Fitting a Minibinder to a Bacterial Tyrosine Phosphatase

A tyrosine followed by two glycines marks one loop of our target, a protein-tyrosine-phosphatase from a Phycisphaerae bacterium. That loop and the helix after it form the site for an 86-residue minibinder. All structures and binding outcomes here are computed, not measured.

The target sequence is: MTSIRRVLFVCMGNICRSPMGEALLRHHVSEQNLEGIEIDSAGIGGWHAGEPPDPRMRETARRYGVIVRGEARKITRSDLTSFDLILCSDADILGQVRSLGASKDRARLMLDCHPELAGSDVPDPYYGGDEGFEAVYSMLDEACLNLVEMLRNDSV

The starting binder is: EEEEEEDEDEEFSEEEIRYMMRQMESWLKPYRKLARKRKNPKALRRLKRVFLVWMKEMQRIWKRNGGDGFSPYFDRWIEEMDRLER

Computed backbone of the complex, before any changes:
Amino acid sequence: MTSIRRVLFVCMGNICRSPMGEALLRHHVSEQNLEGIEIDSAGIGGWHAGEPPDPRMRETARRYGVIVRGEARKITRSDLTSFDLILCSDADILGQVRSLGASKDRARLMLDCHPELAGSDVPDPYYGGDEGFEAVYSMLDEACLNLVEMLRNDSV
Amino acid sequence: EEEEEEDEDEEFSEEEIRYMMRQMESWLKPYRKLARKRKNPKALRRLKRVFLVWMKEMQRIWKRNGGDGFSPYFDRWIEEMDRLER
Repeated sequence: MTSIRRVLFVCMGNICRSPMGEALLRHHVSEQNLEGIEIDSAGIGGWHAGEPPDPRMRETARRYGVIVRGEARKITRSDLTSFDLILCSDADILGQVRSLGASKDRARLMLDCHPELAGSDVPDPYYGGDEGFEAVYSMLDEACLNLVEMLRNDSV
Repeated sequence: EEEEEEDEDEEFSEEEIRYMMRQMESWLKPYRKLARKRKNPKALRRLKRVFLVWMKEMQRIWKRNGGDGFSPYFDRWIEEMDRLER
């Protein structure tokens, strides 16, 4: 594949890190008038299916003018072949996505898009309080800004 | 309905310990990367604050389950952060 048009963010439950990444990329492609990018998120587990994103994460994004919407869903086998780029919150999730059949050239870490944090996991903000959600927001915001440039230049 | 969630007295499993250690490392790794580049001092301070919050929560959970084995890890992590800031 020479052009990335469909991007999927994946974390464990699809209520924090992956919907935040989805919302941030959607926000930035819109702000920078990059058309034709389809963006979604999913979880390895289905425990939260149908639930809205974590309210603490939604509040953090709202303070920056970013709206996080949607309902949690479990990743499907169709996702593994229909998305051009699958961005995983951490190495454990990446390993599981690849074990399900995602090709290695499609599945990467979310922070592999970050200009300075390639190879790092997106930490779980659950116990980190407000500062934890702020830190995760900042990491994903910077990664998604860089990803928009990579998508525009076909250099992902 | 006002019903407190009942906490069971649970032993820490090896899986829970590994999870906690992974979480601490997941916060420390980006800190190390940014500190080595000597960039983003605001981000470094935030990461350190979050790491300390996670440490206190782990210590609280660990003590509730009768454990006291994390103290050397806490000291080493703090000492490492201090070295990286110098």

Residues numbered above 100 belong to the target, and the others belong to the binder unless marked otherwise. Initially, the binder's first helix lies along the target loop from Glu116 to Asp124. Its second helix meets the distinctive Tyr127 and the target helix carrying Glu131, Glu134 and Ala135. Each variant is built on the running best, beginning with this design.

Would replacing the running best with the Trp27Tyr, Ala43Leu variant improve predicted binding?

Result: No, it's a lateral change. In the first helix, Tyr27 keeps tryptophan's contact with Pro123 and its hydrogen bond to the Asp124 backbone, but no longer reaches Gly132 or Ala135. In the second, Leu43 reaches Met139, where alanine had no steady partner. Lost and gained packing may cancel, and the starting design stays.

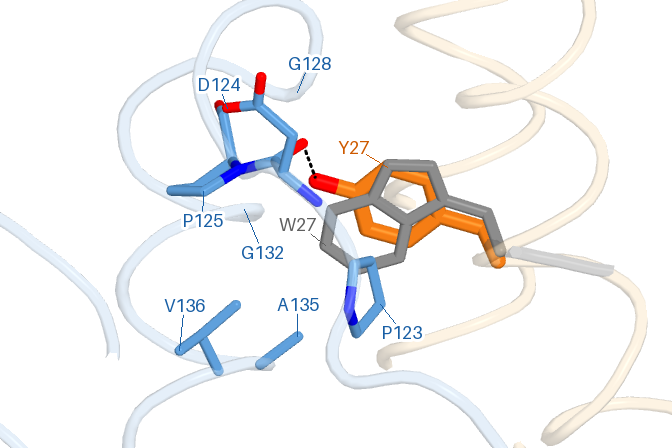
Trp27Tyr near target Pro123, Asp124, Gly132 and Ala135, with the old side chain gray, the new one orange and target residues blue. These views use one predicted model apiece and draw its polar contacts as dashes; a bond that most other predictions lack is treated as absent in the text.

Would you keep the Asn40Glu, Arg46Pro variant or drop it?

Result: Drop it; predicted binding suffers badly. The complex cannot be modelled with confidence, so only the old contacts offer clues. Asn40, in the loop between the helices, hydrogen-bonded to Glu116, which a glutamate could repel. Arg46 formed a salt bridge with Glu131, and proline both removes that charge and probably disrupts the second helix.

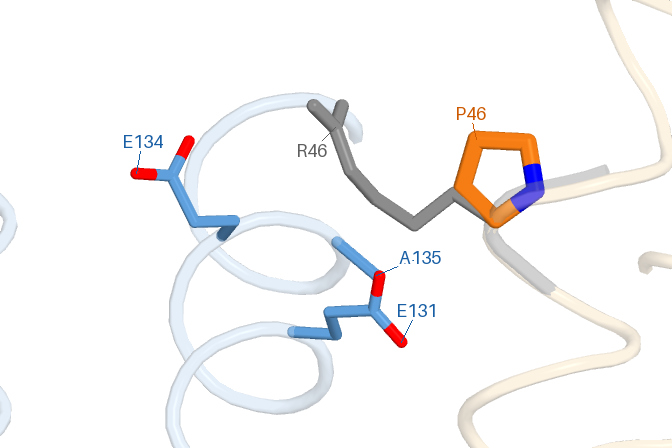
Arg46Pro beside target Glu131, Glu134 and Ala135.

Is predicted binding lower or higher after Trp27Ile, Lys29Ala and Lys33Arg?

Result: Much lower, with no reliable placement on the target. Trp27 lay against Pro123 and hydrogen-bonded to the Asp124 backbone, while Lys29 and Lys33 bonded to the backbones of Gly119 and Ala118. Isoleucine has neither a flat ring nor a side-chain donor, and alanine removes another donor. These losses plausibly loosen the first helix, though their shares are unknown.

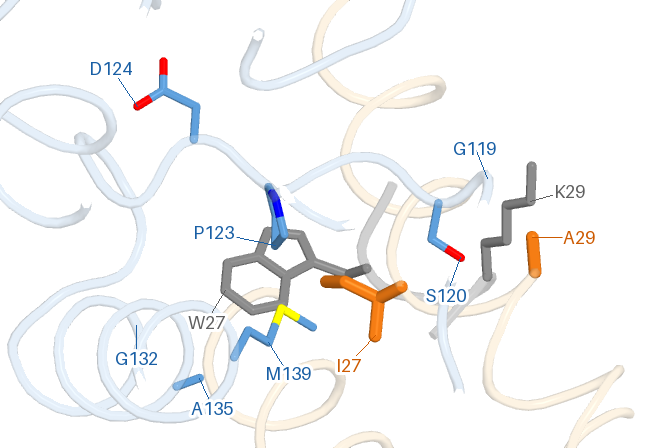
Trp27Ile and Lys29Ala near target Gly119, Ser120, Pro123 and Asp124.

Would the Lys29Ser, Val53Tyr variant be predicted to improve on the running best?

Result: No, a setback. Ser29 only grazes Ser120 and Asp121, losing lysine's bond to Gly119. In the second helix, Val53 rested on Gly128, whereas Tyr53 spreads over Tyr127, Gly128 and Gly129. Nearby, Trp54 loses its bond to the Asp124 backbone and Glu57 leaves Tyr127. The added ring may displace its neighbours, but the shortened side chain at 29 could also matter.

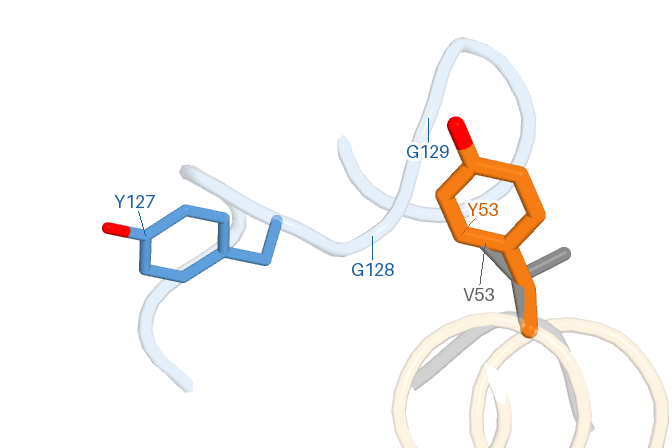
Val53Tyr beside target Tyr127, Gly128 and Gly129.

Would you keep or drop a variant with Ala43Leu, Val50Gly and Val53Gln?

Result: Keep it; predicted binding improves, and all three swaps enter the running best. Leu43 adds nonpolar packing against Ala135 and Met139, and Gln53 retains valine's contact with Gly128. Val50 pressed against Glu131 and Gly132, which Gly50 merely brushes. Removing that side chain may let the helices settle together, although no swap can be credited alone. Elsewhere, Asn40 gains a hydrogen bond to Glu142 and Trp27 loses its bond to Asp124.

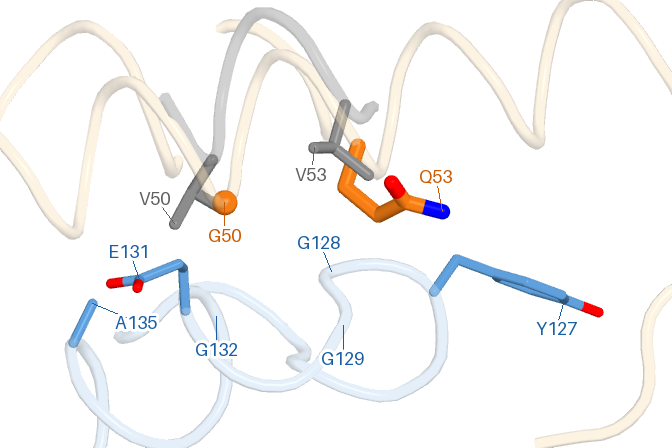
Val50Gly and Val53Gln facing target Gly128, Glu131 and Gly132.

Does predicted binding go down or up after Leu43Asn and Arg46Tyr?

Result: Neither; it is essentially the same. Asn43 trades leucine's packing for a hydrogen bond to Ser138. Tyr46 gives up arginine's salt bridges with Glu131 and Glu134, but lies against both and against Ala135. This face of the target helix seems to accept several kinds of contact. The running best stands.

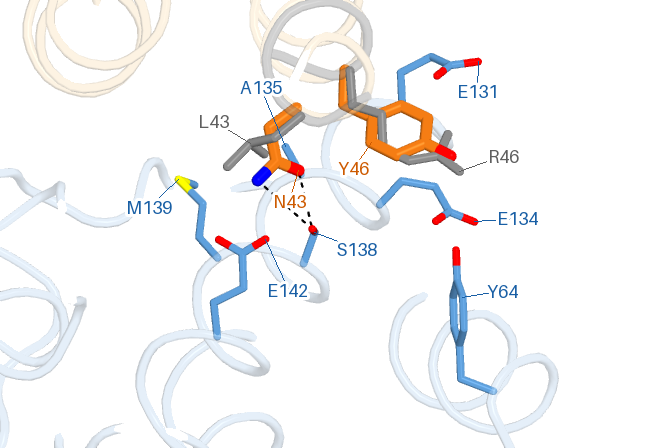
Leu43Asn and Arg46Tyr along target Glu131, Glu134, Ala135, Ser138 and Met139.

Would moving to the Trp27Tyr, Trp54Leu variant improve our modelled hit?

Result: Yes, an improvement, and both swaps carry forward. Tyr27 stays on Pro123 but releases Gly128 and Gly132. Leu54 still rests against Tyr127, without the earlier backbone hydrogen bond. Meanwhile, Tyr19 gains contact with Tyr127 and a hydrogen bond to Asp124, and Gln23 bonds to the Asp124 backbone. Trimming two bulky tryptophans may let the first helix sit better against the target loop.

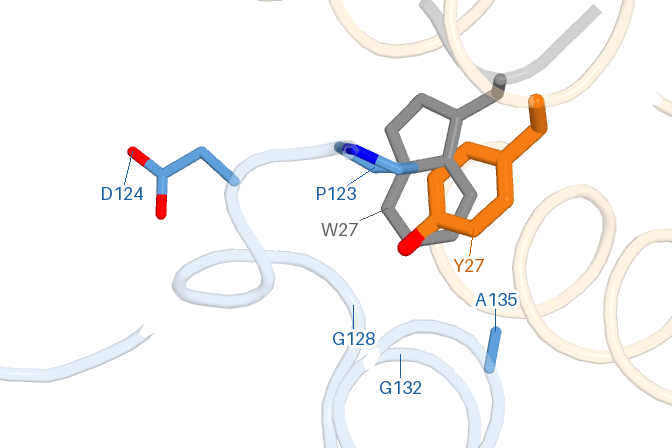
Trp27Tyr near target Pro123, Asp124, Gly128 and Gly132.

Is the Met20Phe, Ser26Ala, Lys33Arg variant one to keep or to drop?

Result: Either way; predicted binding hardly shifts. All three swaps lie in the first helix. Phe20 has only a faint contact with Tyr127, where methionine packed, while Ala26 keeps Pro123 and adds Asp121. Arg33 preserves lysine's contacts with Leu117 and the Ala118 backbone, and also bonds to the Glu116 backbone. Either long, basic side chain appears to suit this loop. The swaps are not retained.

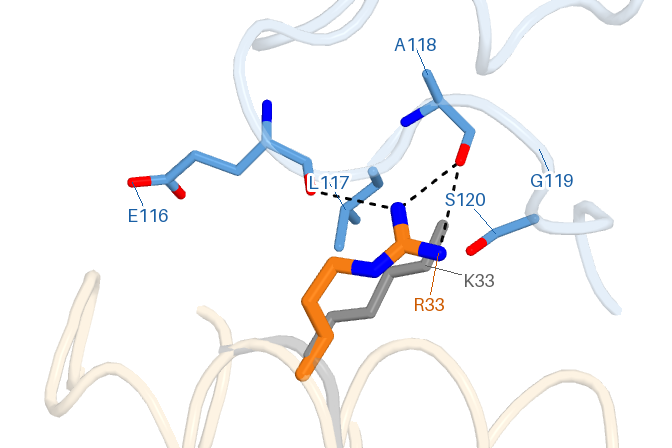
Lys33Arg beside target Glu116, Leu117 and Ala118.

Is predicted binding lower or higher after Asn40Met, Arg46Leu and Tyr73Arg?

Result: Neither, so the running best remains. Met40 exchanges a hydrogen bond to Glu142 for packing against His114. Leu46 lies along Glu131, Glu134 and Ala135, giving up arginine's salt bridge with Glu134 and hydrogen bond to the target's Tyr64. Position 73, in the third helix, has no steady contact before or after. Packing again seems able to replace charge at 46, perhaps helped by a new salt bridge between Lys37 and Glu116.

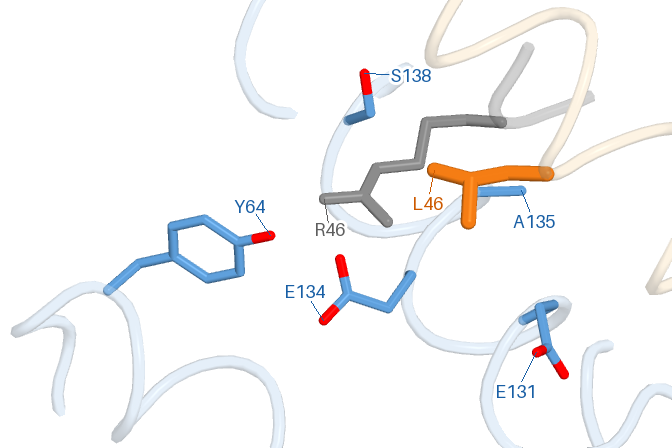
Arg46Leu near target Tyr64, Glu131, Glu134 and Ala135.

Would adopting Pro30Phe, Leu47Arg and Gly50Lys improve predicted binding?

Result: No, a large setback, leaving no dependable model of the complex. Pro30, in the first helix, nestled among Leu117, Ser120 and Met139. In the second, Leu47 touched Met139 and Gly50 faced Glu131 and Gly132. Every replacement is larger, and two add charge. Crowding is a likely cause, as is putting arginine against nonpolar Met139.

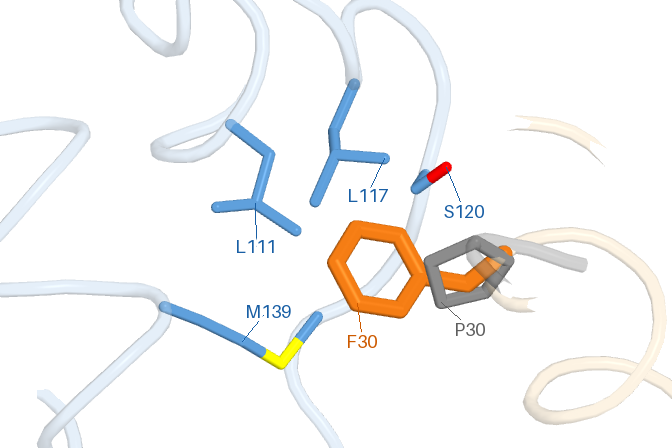
Pro30Phe near target Leu111, Leu117, Ser120 and Met139, with the variant laid onto the earlier design's pose.

Would you keep the Asn40Phe, Asp82Asn variant or drop it?

Result: Drop it; predicted binding suffers. Phe40 contacts His114, Glu116 and Glu142 but loses asparagine's hydrogen bond to Glu142. Position 82, in the third helix, has no steady partner in either form. The methionine variant lost the same bond without evident cost, so a rigid ring among polar residues is a likelier problem, though the contacts do not settle it.

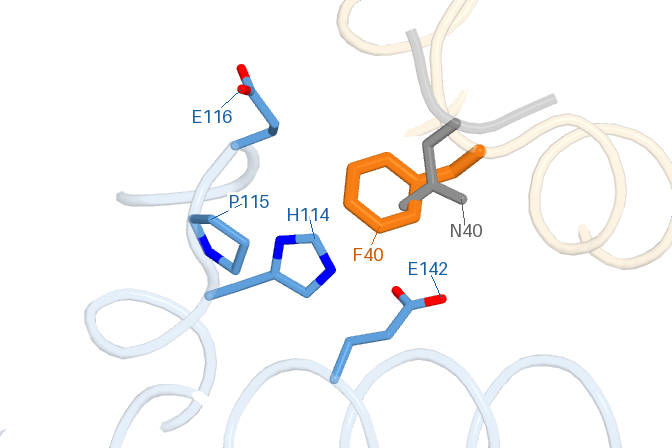
Asn40Phe among target His114, Glu116 and Glu142.

Which way does predicted binding move after Met20Lys, Leu43His and Gln53Trp?

Result: Far lower, and the binder's position becomes uncertain. Met20 packed against Tyr127, and Leu43 against Ser138 and Met139; both become more polar. Gln53 lay along Gly128 and Gly129 and hydrogen-bonded to the Glu131 backbone. Tryptophan may be too bulky for that turn, which would fit the earlier decline with Tyr53, although neither ring is tested alone.

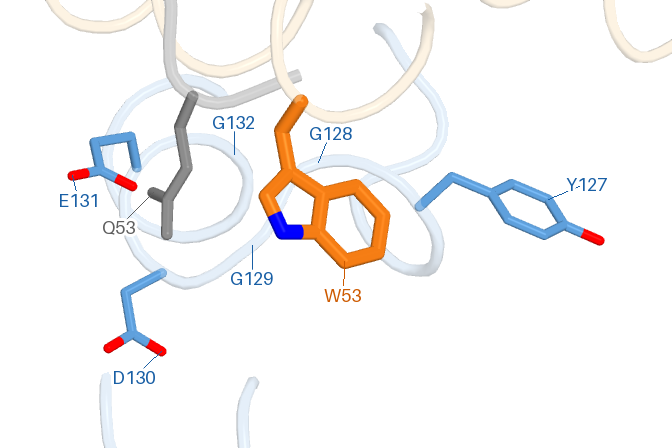
Gln53Trp beside the target stretch from Tyr127 to Gly132.

Would the Glu2Asp, Pro30Ala, Tyr31Phe variant be predicted to beat the running best?

Result: Yes, an improvement, and all three swaps carry forward. Ala30 sits only lightly against proline's former partners, Leu117, Ser120 and Met139. Positions 2 and 31 make no steady target contact before or after. Elsewhere, Phe12 reaches Tyr127, Glu16 hydrogen-bonds to it and Arg46 bonds to Ser138, while Lys29 loses its bond to Gly119. Removing a proline may relax the first helix and improve its fit, but that is an inference.

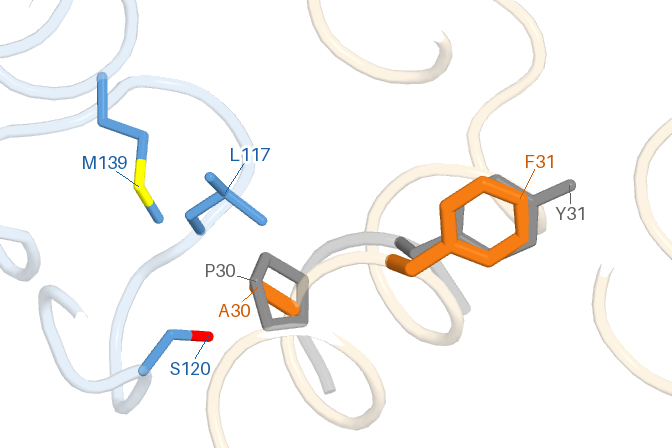
Pro30Ala and Tyr31Phe near target Leu117, Ser120 and Met139.

Would you keep or drop a variant with Glu1Asp, Arg18Glu and Arg86Gln?

Result: Either way; predicted binding stays about level. Positions 1 and 86 are the chain ends, and 18 lies in the first helix. None holds a steady target contact in either form, which probably explains why even a charge reversal matters little. The running best is unchanged.

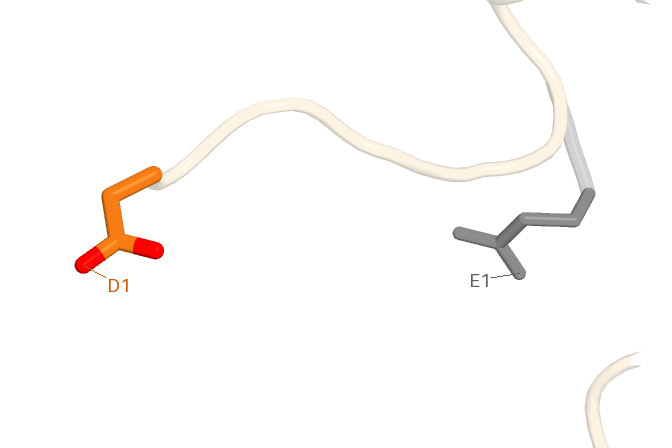
Glu1Asp, with the old binder laid onto the new pose and no target residue close enough to draw.

Is predicted binding lower or higher after Ser26Ala, Lys33Arg and Glu79Arg?

Result: Neither; it is essentially the same. Ala26 meets Pro123 as serine did, suggesting that the hydroxyl is dispensable. Arg33 keeps the bond to the Ala118 backbone, but trades Leu117 for contact with Gly119 and a hydrogen bond to Ser120. Position 79, in the third helix, has no steady partner either way. These swaps are set aside.

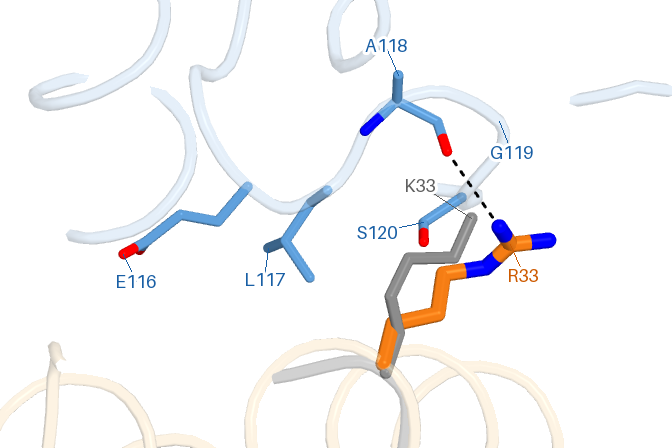
Lys33Arg beside target Leu117, Ala118, Gly119 and Ser120.

Would taking up Glu16Leu, Gly50Met and Leu54His improve our modelled hit?

Result: No, a large setback. Leu16 loses glutamate's hydrogen bond to Tyr127 and scarcely reaches it, while His54 keeps leucine's contact with that ring. Met50 extends to Pro123, Pro125 and Gly132, where glycine left room. Phe12 and Tyr19 both come off Tyr127, and Ser26 leaves Pro123. Methionine may act as a wedge, consistent with the decline involving Lys50, though the other swaps could contribute.

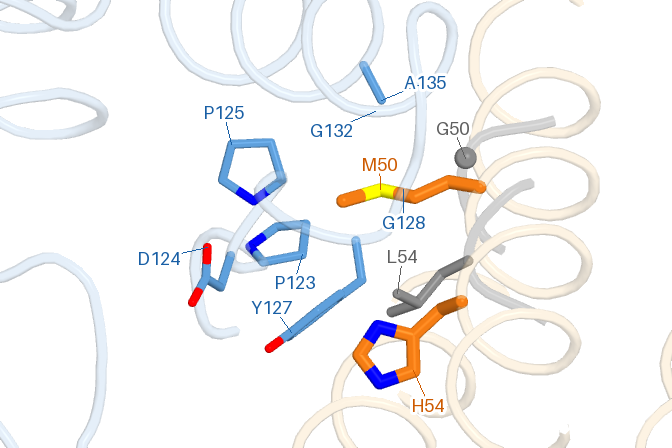
Gly50Met and Leu54His near target Pro123, Pro125, Tyr127 and Gly132.

The overall best is the Glu2Asp, Pro30Ala, Tyr31Phe variant, which also inherits Trp27Tyr, Ala43Leu, Val50Gly, Val53Gln and Trp54Leu. It is predicted to bind far better than the starting design, with a confidently modelled interface.

Its sequence is: EDEEEEDEDEEFSEEEIRYMMRQMESYLKAFRKLARKRKNPKLLRRLKRGFLQLMKEMQRIWKRNGGDGFSPYFDRWIEEMDRLER

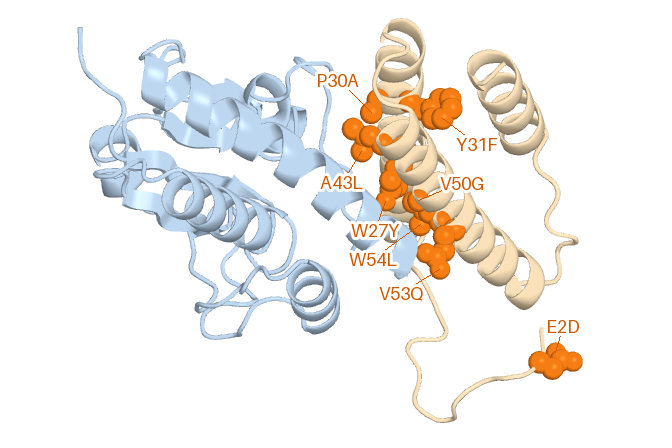
The whole final complex, with the target pale blue, the binder pale orange and side chains that differ from the start as orange spheres.

What does this target want? The predictions favor surrounding Tyr127 with aromatic and nonpolar side chains, here Phe12, Tyr19, Met20 and Leu54, plus a hydrogen bond from Glu16. Along the same target loop, they favor hydrogen bonds to Asp124 from Tyr19 and Gln23, a small residue at 26 and an aromatic ring at 27 against Pro123, and lysine or arginine at 33 for the Ala118 backbone.

Against the target helix, they favor leucines at 43 and 47 beside Met139, and glutamine at 53 for the backbone of Asp130 and Glu131. Asn40 suits Glu116 and Glu142, though methionine is tolerated. Arginine at 46 pairs with Glu134, but variants with leucine or tyrosine fare similarly.

The predictions also favor leaving room, with alanine at 30 and glycine at 50. They argue against bulk at those positions, large rings at 40 or 53, proline at 46, glutamate at 40, and added charge at 20 or 47. Because these swaps all come in combinations, each warning is a lead to test on its own.